# Designing a nanobody against an integrase DNA-binding domain

The target is an integrase DNA-binding domain-containing protein from Alphaproteobacteria.

Target sequence: MSLTTLKVRHAKPGRHADAHGLYLHVRESGARSWVLRIQHRGSRRDFGLGPVHEVSLAETRALAAELRKQVRTGLEPQRERPGRRRSAPTFESVARDC

Starting nanobody, numbered sequentially along its chain: QVQLVESGGGLVQPRGSLRLSCAASGFTSSILSVSWYRQAPGKEREMVSTIILKLDIINYSDSVKGRFTISRDNAKNTVYLHMNSLKPEDTAVYYCNARTLRSSPWGQGTQVTVSS

Modelled complex:
Amino acid sequence: MSLTTLKVRHAKPGRHADAHGLYLHVRESGARSWVLRIQHRGSRRDFGLGPVHEVSLAETRALAAELRKQVRTGLEPQRERPGRRRSAPTFESVARDC
Amino acid sequence: QVQLVESGGGLVQPRGSLRLSCAASGFTSSILSVSWYRQAPGKEREMVSTIILKLDIINYSDSVKGRFTISRDNAKNTVYLHMNSLKPEDTAVYYCNARTLRSSPWGQGTQVTVSS
């Protein structure tokens, strides 16, 4: 069952599915964020799409659709996080630029 | 309304480098992502790289991975494509495309020519 703005606002802690691997993650603290889970050719990738207060349901659906299309066509989206320390991925991650 | 202007194209020798710019104007806060595409004569337009601005999620096509880097400068509302190790196969018109909730405007393109 897809999400509504009311459900986004009131959902209890846990994961709440929208569609096509997009879900709302509600933490015990009440923090609410978007996650896109993509499964393609045996691989699973999770992309955080931001907190609810910065990214609306409509915006996150648009971003999720774009990411799904990119993965389906063989692309490998990756997150770049300025200034943040990360464990090395299997494909040597480089610092973002400028 | 969002407008995009590409710049930085030119003639370069193989293994050379160029930096393309995609400058956005208008309602730039509405832009969710910016993508670079390219089109060689007689070929279909193909995606080169994408950045999802609010999330810094970046993607590259296999043909450019490891050679091209996408980045942005928020203060200038500009997205860059830094192209290294250029090959004659990279010769094309390069376009930037922005996505908003309601539209997907294109720039007019900038020519990149890698001589043989």
């Amino acid at each position: 069952m897809s999400l509504t703005t009311l459900k986004v606002r009131h959902a209890k802690p846990g994961r709440h599915a929208d569609a096509h691997g997009l879900y709302l993650h509600v933490r015990e603290s009440g923090a609410r964020s978007w996650v896109l889970r993509i499964q393609h050719r045996g691989s699973r990738r999770d992309f955080g799409l931001g907190p609810v207060h910065e990214v609306s349901l409509a915006e996150t659906r648009a971003l999720a659709a774009e990411l799904r299309k990119q993965v389906r066509t063989g692309l490998e989206p990756q997150r770049e996080r300025p200034g943040r320390r990360r464990s090395a991925p299997t494909f040597e991650s480089v610092a973002r630029d400028c | 309304q969002v407008q995009l202007v590409e710049s930085g194209g030119g003639l370069v020798q193989p293994r050379g480098s160029l930096r393309l710019s995609c400058a956005a104007s208008g309602f730039t806060s509405s832009i969710l992502s910016v993508s670079w595409y390219r089109q060689a004569p007689g070929k279909e337009r193909e995606m080169v790289s994408t950045i999802i601005l609010k999330l810094d999620i970046i993607n590259y096509s296999d043909s450019v991975k490891g050679r091209f880097t996408i980045s942005r400068d928020n203060a200038k509302n500009t997205v860059y494509l830094h192209m290294n190790s250029l090959k004659p196969e990279d010769t094309a018109v390069y376009y930037c495309n922005a996505r908003t909730l309601r539209s997907s405007p294109w720039g007019q393109g900038t020519q990149v020519t890698v001589s043989s």

All structures and effects described here came from computational prediction, not measurement, and real binding may differ.

## Trial 1: T50I/I52S/L101K

In the binder's CDR2 loop, T50 rested against target Q70 and I52 against L67, while L101 in CDR3 touched target A58 and E59. Substituting all three was predicted to diminish binding sharply. The variant had no reliable docking position. Serine and lysine both replaced hydrophobic side chains facing a target helix, a plausible cost, though the substitutions could not be judged separately.

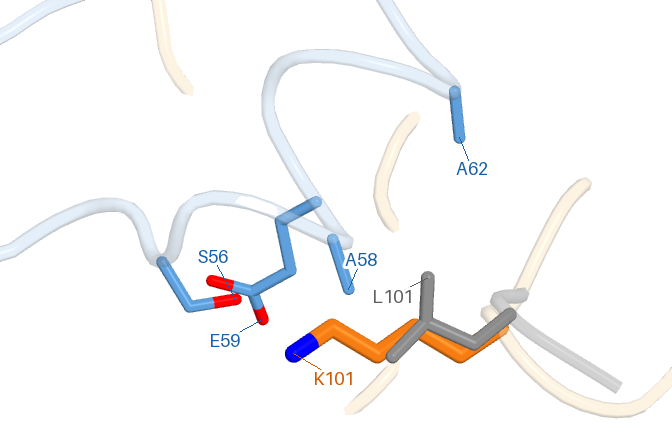
L101K overlaid on the earlier pose near target A58, E59 and A62, with the old side chain gray, the new one orange and the target blue. In every panel, a dashed line is a polar contact in that particular model; the text goes by what most predictions agree on, which may be fewer bonds.

## Trial 2: I52N/N59D

Binder I52 contacted target L67, and N59, also in CDR2, hydrogen-bonded to target Q70 and lay against L75 and P77. The variant ranked far worse, and its placement was uncertain. Asparagine may have been too polar for L67, or aspartate may have put a charge on a largely nonpolar patch.

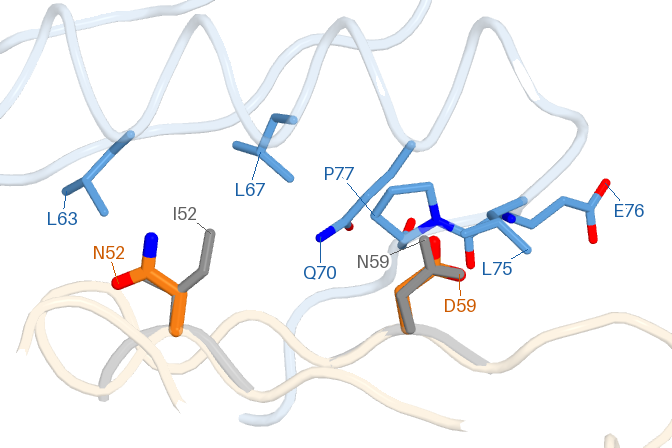
I52N/N59D overlaid on the earlier pose, beside target L67, Q70, L75 and P77.

## Trial 3: K54L/I58T

In CDR2, binder K54 hydrogen-bonded to the backbone of target E54. Binder I58 paired backbones with target Q78 and touched E80. Predicted binding stayed about the same, so the starting design remained the current lead. L54 traded the hydrogen bond for packing on target V55 and L63. T58 kept both contacts, as might be expected where the main chain does much of the work.

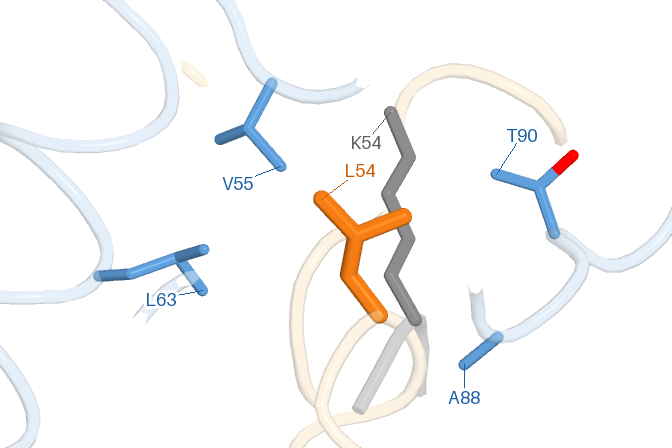
K54L near target V55 and L63, with the old binder overlaid on the new pose.

## Trial 4: K54L/I57L

K54L again replaced the lysine bonded to target E54, this time alongside a substitution at CDR2's I57, which nestled among target F47, L67, P77 and R79. The pair ranked level with the current lead and was not kept. L54 reached target V55, L63 and P89, while L57 touched Q78 and R79. Gains and losses in packing may have balanced.

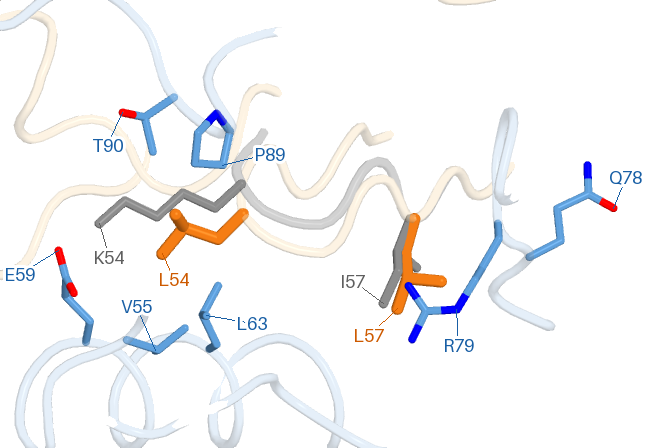
K54L/I57L near target V55, L63, Q78 and R79, with the old binder overlaid on the new pose.

## Trial 5: L55T/D56F/I57T

These CDR2 neighbours had distinct roles: L55 touched target L49, D56 paired backbones with target E80, and I57 met the cluster around target F47 and L67. The variant was a poorer predicted binder, with no dependable pose. Two smaller, more polar threonines probably covered the hydrophobic surface less well, although the bulky F56 could also have contributed.

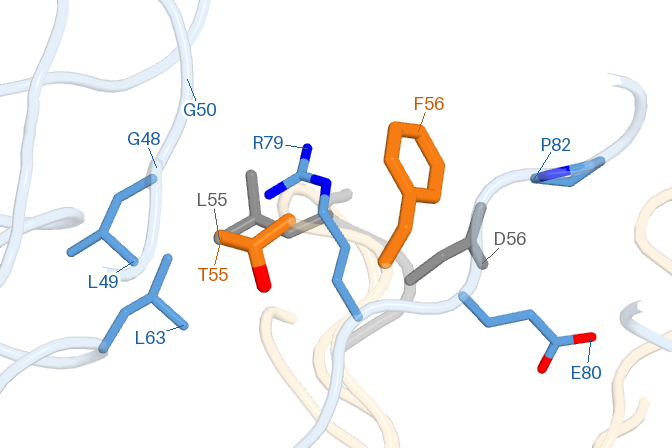
L55T/D56F overlaid on the earlier pose, near target L49, R79 and E80.

## Trial 6: T28R/I57L

Binder T28, in CDR1, had no lasting contact with the target, whereas I57 touched target F47, L67, P77 and R79. The combination was predicted to improve binding and became the current lead. R28 made no consistent contact either, and L57 packed on target L67 and R79. These contacts did not explain the gain, and neither substitution was tested alone.

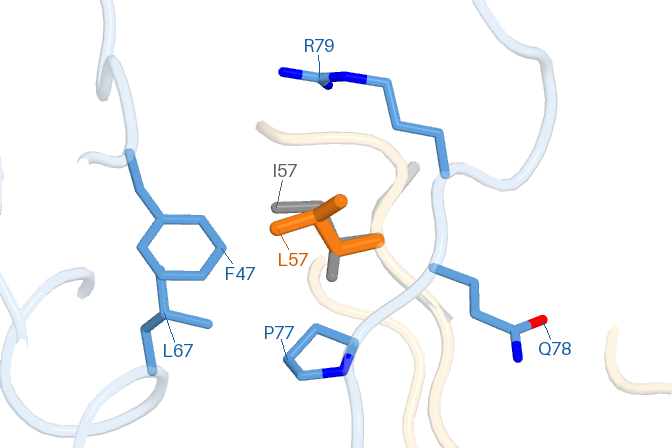
I57L among target F47, L67, P77 and R79, with the old binder overlaid on the new pose.

## Trial 7: I52F/L55I/N59M

In the current lead, binder I52 lay on target E66 and L67. Binder L55 touched target L49 and L63 and made a backbone hydrogen bond to R79, while N59 bonded to target Q70 beside L75 and P77. Together the substitutions were predicted to boost binding greatly, and all three were carried forward.

F52 extended its reach to target Q70, I55 retained only L49, and M59 spread across L67, Q70 and L75 to P77. Binder Y60 also gained a backbone bond with target E76. Fuller coverage of the helix by an aromatic ring was one plausible reason, but the credit belonged to the set.

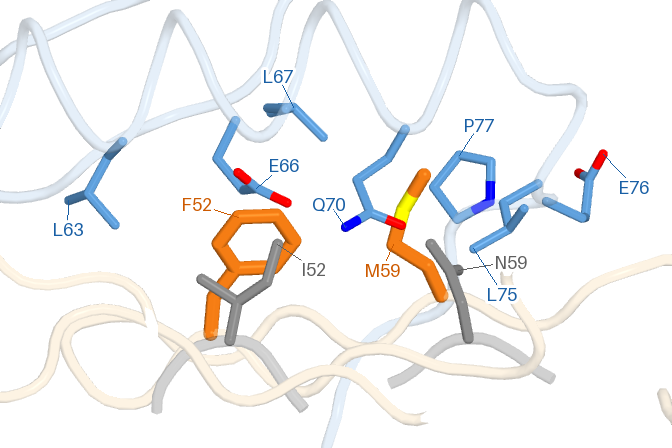
I52F/N59M against target E66, L67, Q70, L75 and P77.

## Trial 8: F27G/I31V

In CDR1, F27 lay along target F91, E92 and S93, and I31 also touched F91. Shrinking both left the ranking essentially unchanged, and they were not adopted. Neither new residue held a steady contact, and binder V79 also lost target F91. Packing on this target loop therefore seemed dispensable.

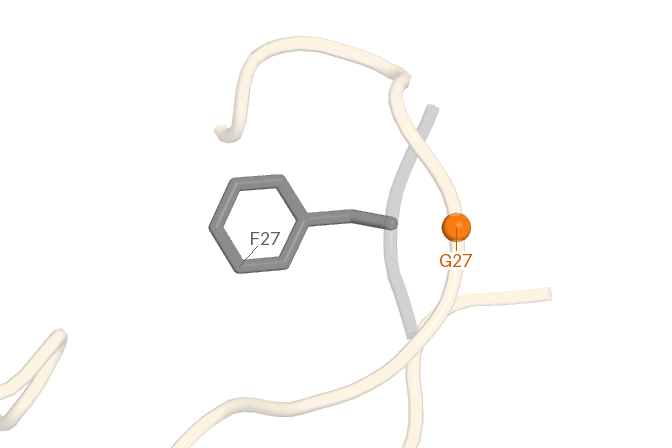
F27G with the old binder overlaid on the new pose, and no target residue near enough to draw.

## Trial 9: L53Y/K54R/I58K

Binder L53 touched target T90 and F91. K54 bonded to the target's E54 backbone, formed a salt bridge with E59 and touched T90, while I58 met target Q78 and E80. The variant was a comparable predicted binder, so the current lead stood. Y53 lost its contacts, but R54 kept both polar interactions and K58 kept the backbone bond to Q78. Those may have mattered more than the lost packing.

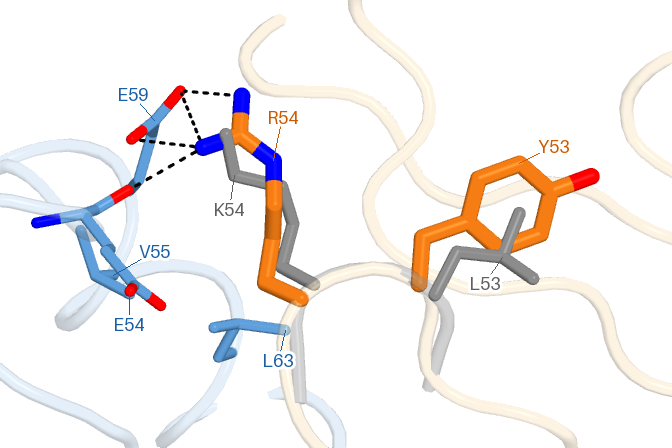
L53Y/K54R near target E54 and E59, with the old binder overlaid on the new pose.

## Trial 10: I31L/L32V/R99D

In CDR1, I31 touched target F91, and L32 touched E59 and L63. In CDR3, R99 formed a salt bridge with target E66, despite sitting near the positive K69. These substitutions were predicted to impair binding severely. L31 lost F91, V32 settled on target A62 and L63, and D99 placed a negative charge beside E66. Turning attraction into repulsion was the likeliest cause, since losing F91 contacts had been tolerated in trial 8.

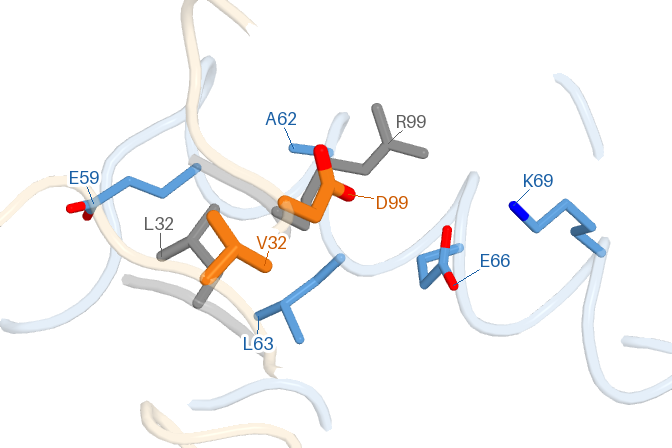
L32V/R99D facing target A62, L63, E66 and K69.

## Trial 11: G26N/F52Y

Binder G26, in CDR1, had no regular target partner, and F52 covered target E66, L67 and Q70. The variant ranked about the same and was set aside. N26 remained unengaged. Y52 kept the ring's packing, added target L63, and hydrogen-bonded to Q70 and the L67 backbone. The new bonds may only have repaid the cost of taking a hydroxyl out of water.

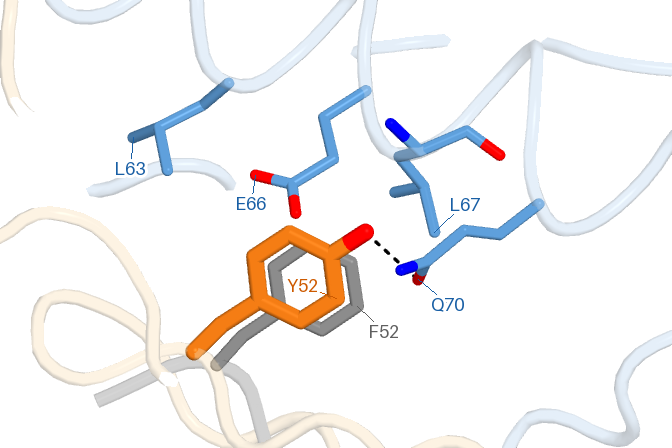
F52Y against target L63, E66, L67 and Q70.

## Trial 12: L57G/M59N

Binder L57 packed on target F47 and L67, and M59 spanned L67, Q70 and L75 to P77. The result was a much poorer predicted binder, with a shifted pose. G57 only grazed target Q78 and R79, while N59 bonded to Q70 and the Q78 backbone and touched P77. Glycine probably left a hydrophobic gap and loosened the loop. Asparagine was the weaker suspect, having occupied position 59 in earlier leads.

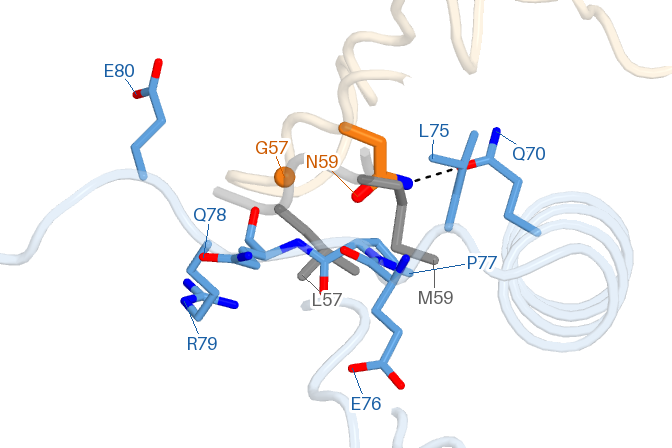
L57G/M59N near target Q70, P77, Q78 and R79.

## Trial 13: L32I

Binder L32 sat against target E59 and L63. Its isomer made no appreciable difference to predicted binding and was not retained. I32 kept both contacts and added target A62, suggesting that this stretch of helix accepted either shape.

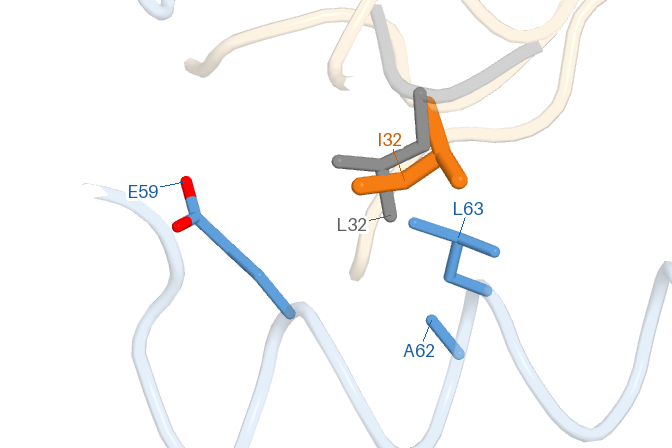
L32I beside target E59, A62 and L63.

## Trial 14: L53V

Binder L53 rested on target T90 and F91. With valine there, the design ranked alongside the current lead, which stayed in place. V53 touched only F91, and binder I31 gained a backbone bond with that residue. As in trial 9, the side chain at 53 appeared to matter little.

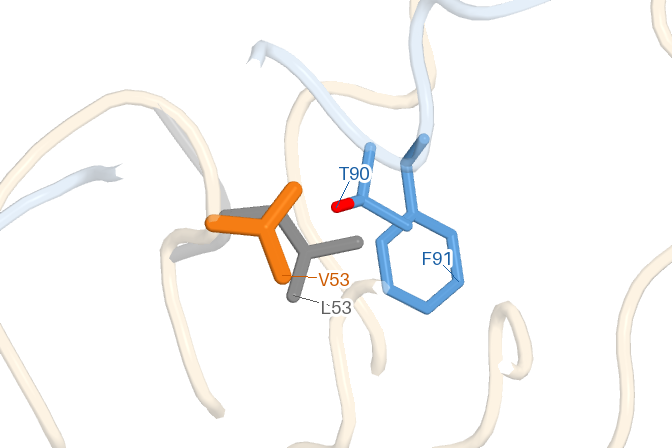
L53V next to target T90 and F91.

## Trial 15: R28N/L53I/L101F

In the current lead, binder R28 formed a salt bridge with target D97, L53 touched target T90 and F91, and L101 met target A58 and E59. Predicted binding diminished steeply. N28 lost the salt bridge, I53 kept only F91, and F101 touched the same residues as leucine had. Given the tolerance at 53, the lost charge or an awkward fit of the larger ring seemed more likely, though the contacts showed no problem at 101.

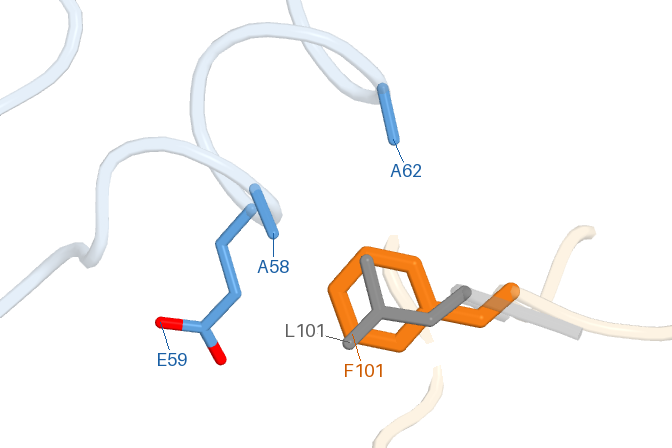
L101F facing target A58, E59 and A62.

## Trial 16: G26H/D56L

Binder G26 had no stable contact, while D56 leaned on target E80 and paired with its backbone. Predicted binding was little changed, and neither substitution was kept. H26 found no partner, and L56 preserved both interactions with E80. A main-chain bond can survive a very different side chain, which probably explained the tolerance.

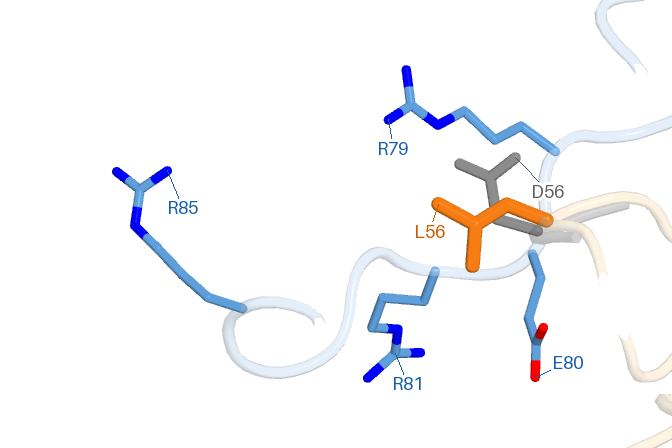
D56L near target R79, E80 and R81.

## Trial 17: M59N

Binder M59 lay across target L67, Q70, L75, E76 and P77. Restoring the original asparagine was predicted to improve binding, and this variant became the current lead. N59 touched fewer residues, but regained the hydrogen bond to Q70 while still packing on L75 and P77. Elsewhere, binder S33 gained a bond to target E66, and R28 and I31 gained backbone bonds to target S93 and F91.

A well-placed amide apparently suited this site better than broad nonpolar contact. This single substitution also suggested that trial 7 had gained through I52F or L55I, and that L57G had caused the loss in trial 12.

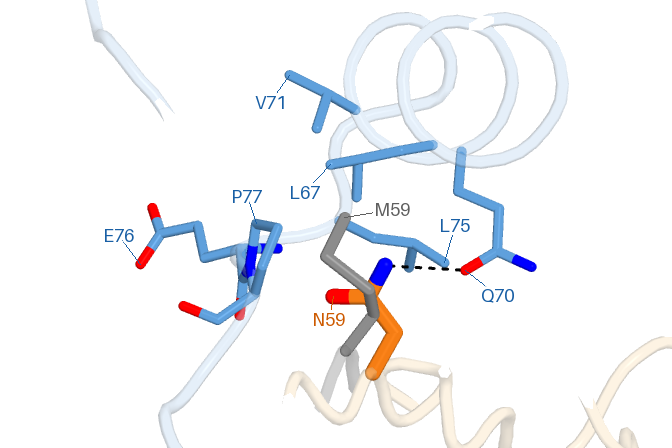
M59N beside target Q70, L75 and P77.

## The final design

The trial 17 variant was the best overall. It differed from the start by T28R/I52F/L55I/I57L, ranked far better, and had a confidently modelled interface.

Final sequence: QVQLVESGGGLVQPRGSLRLSCAASGFRSSILSVSWYRQAPGKEREMVSTIFLKIDLINYSDSVKGRFTISRDNAKNTVYLHMNSLKPEDTAVYYCNARTLRSSPWGQGTQVTVSS

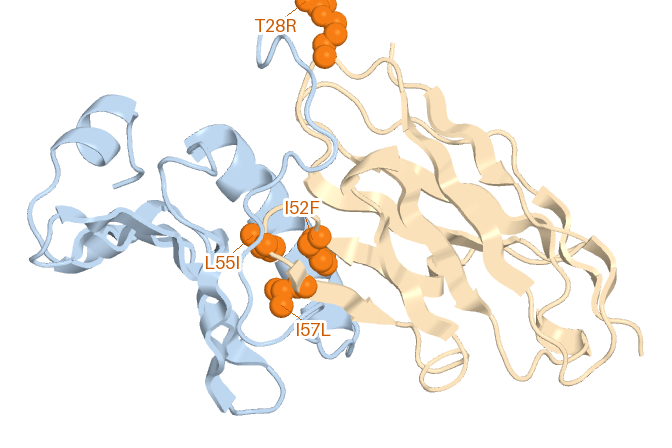
The final complex, with the target pale blue, the binder pale orange and the side chains that differ from the start as orange spheres.

## What this target wants from a binder

The predictions favored an interface centred on CDR2, with hydrophobic side chains covering target L49, L63 and L67. That meant phenylalanine or tyrosine at binder position 52, and leucine or isoleucine at 55 and 57. At 59, asparagine bonded to target Q70 was preferred over methionine. Positions 56 and 58 paired backbones with target E80 and Q78, and accepted varied side chains.

Around this core, the better-ranked designs kept R99 opposite target E66, L101 on target A58 and E59, and arginine at 28, although none of these was tested alone. Position 32 took leucine or isoleucine, and 54 took lysine, arginine or leucine. Positions 26, 27, 31 and 53 appeared forgiving, and packing on target F91 seemed optional.

The predictions argued against small polar residues at 52, 55 and 57, glycine at 57, aspartate at 59 or 99, and lysine or phenylalanine at 101. Each appeared only alongside other substitutions, so these cautions are inferences about what lowered predicted binding.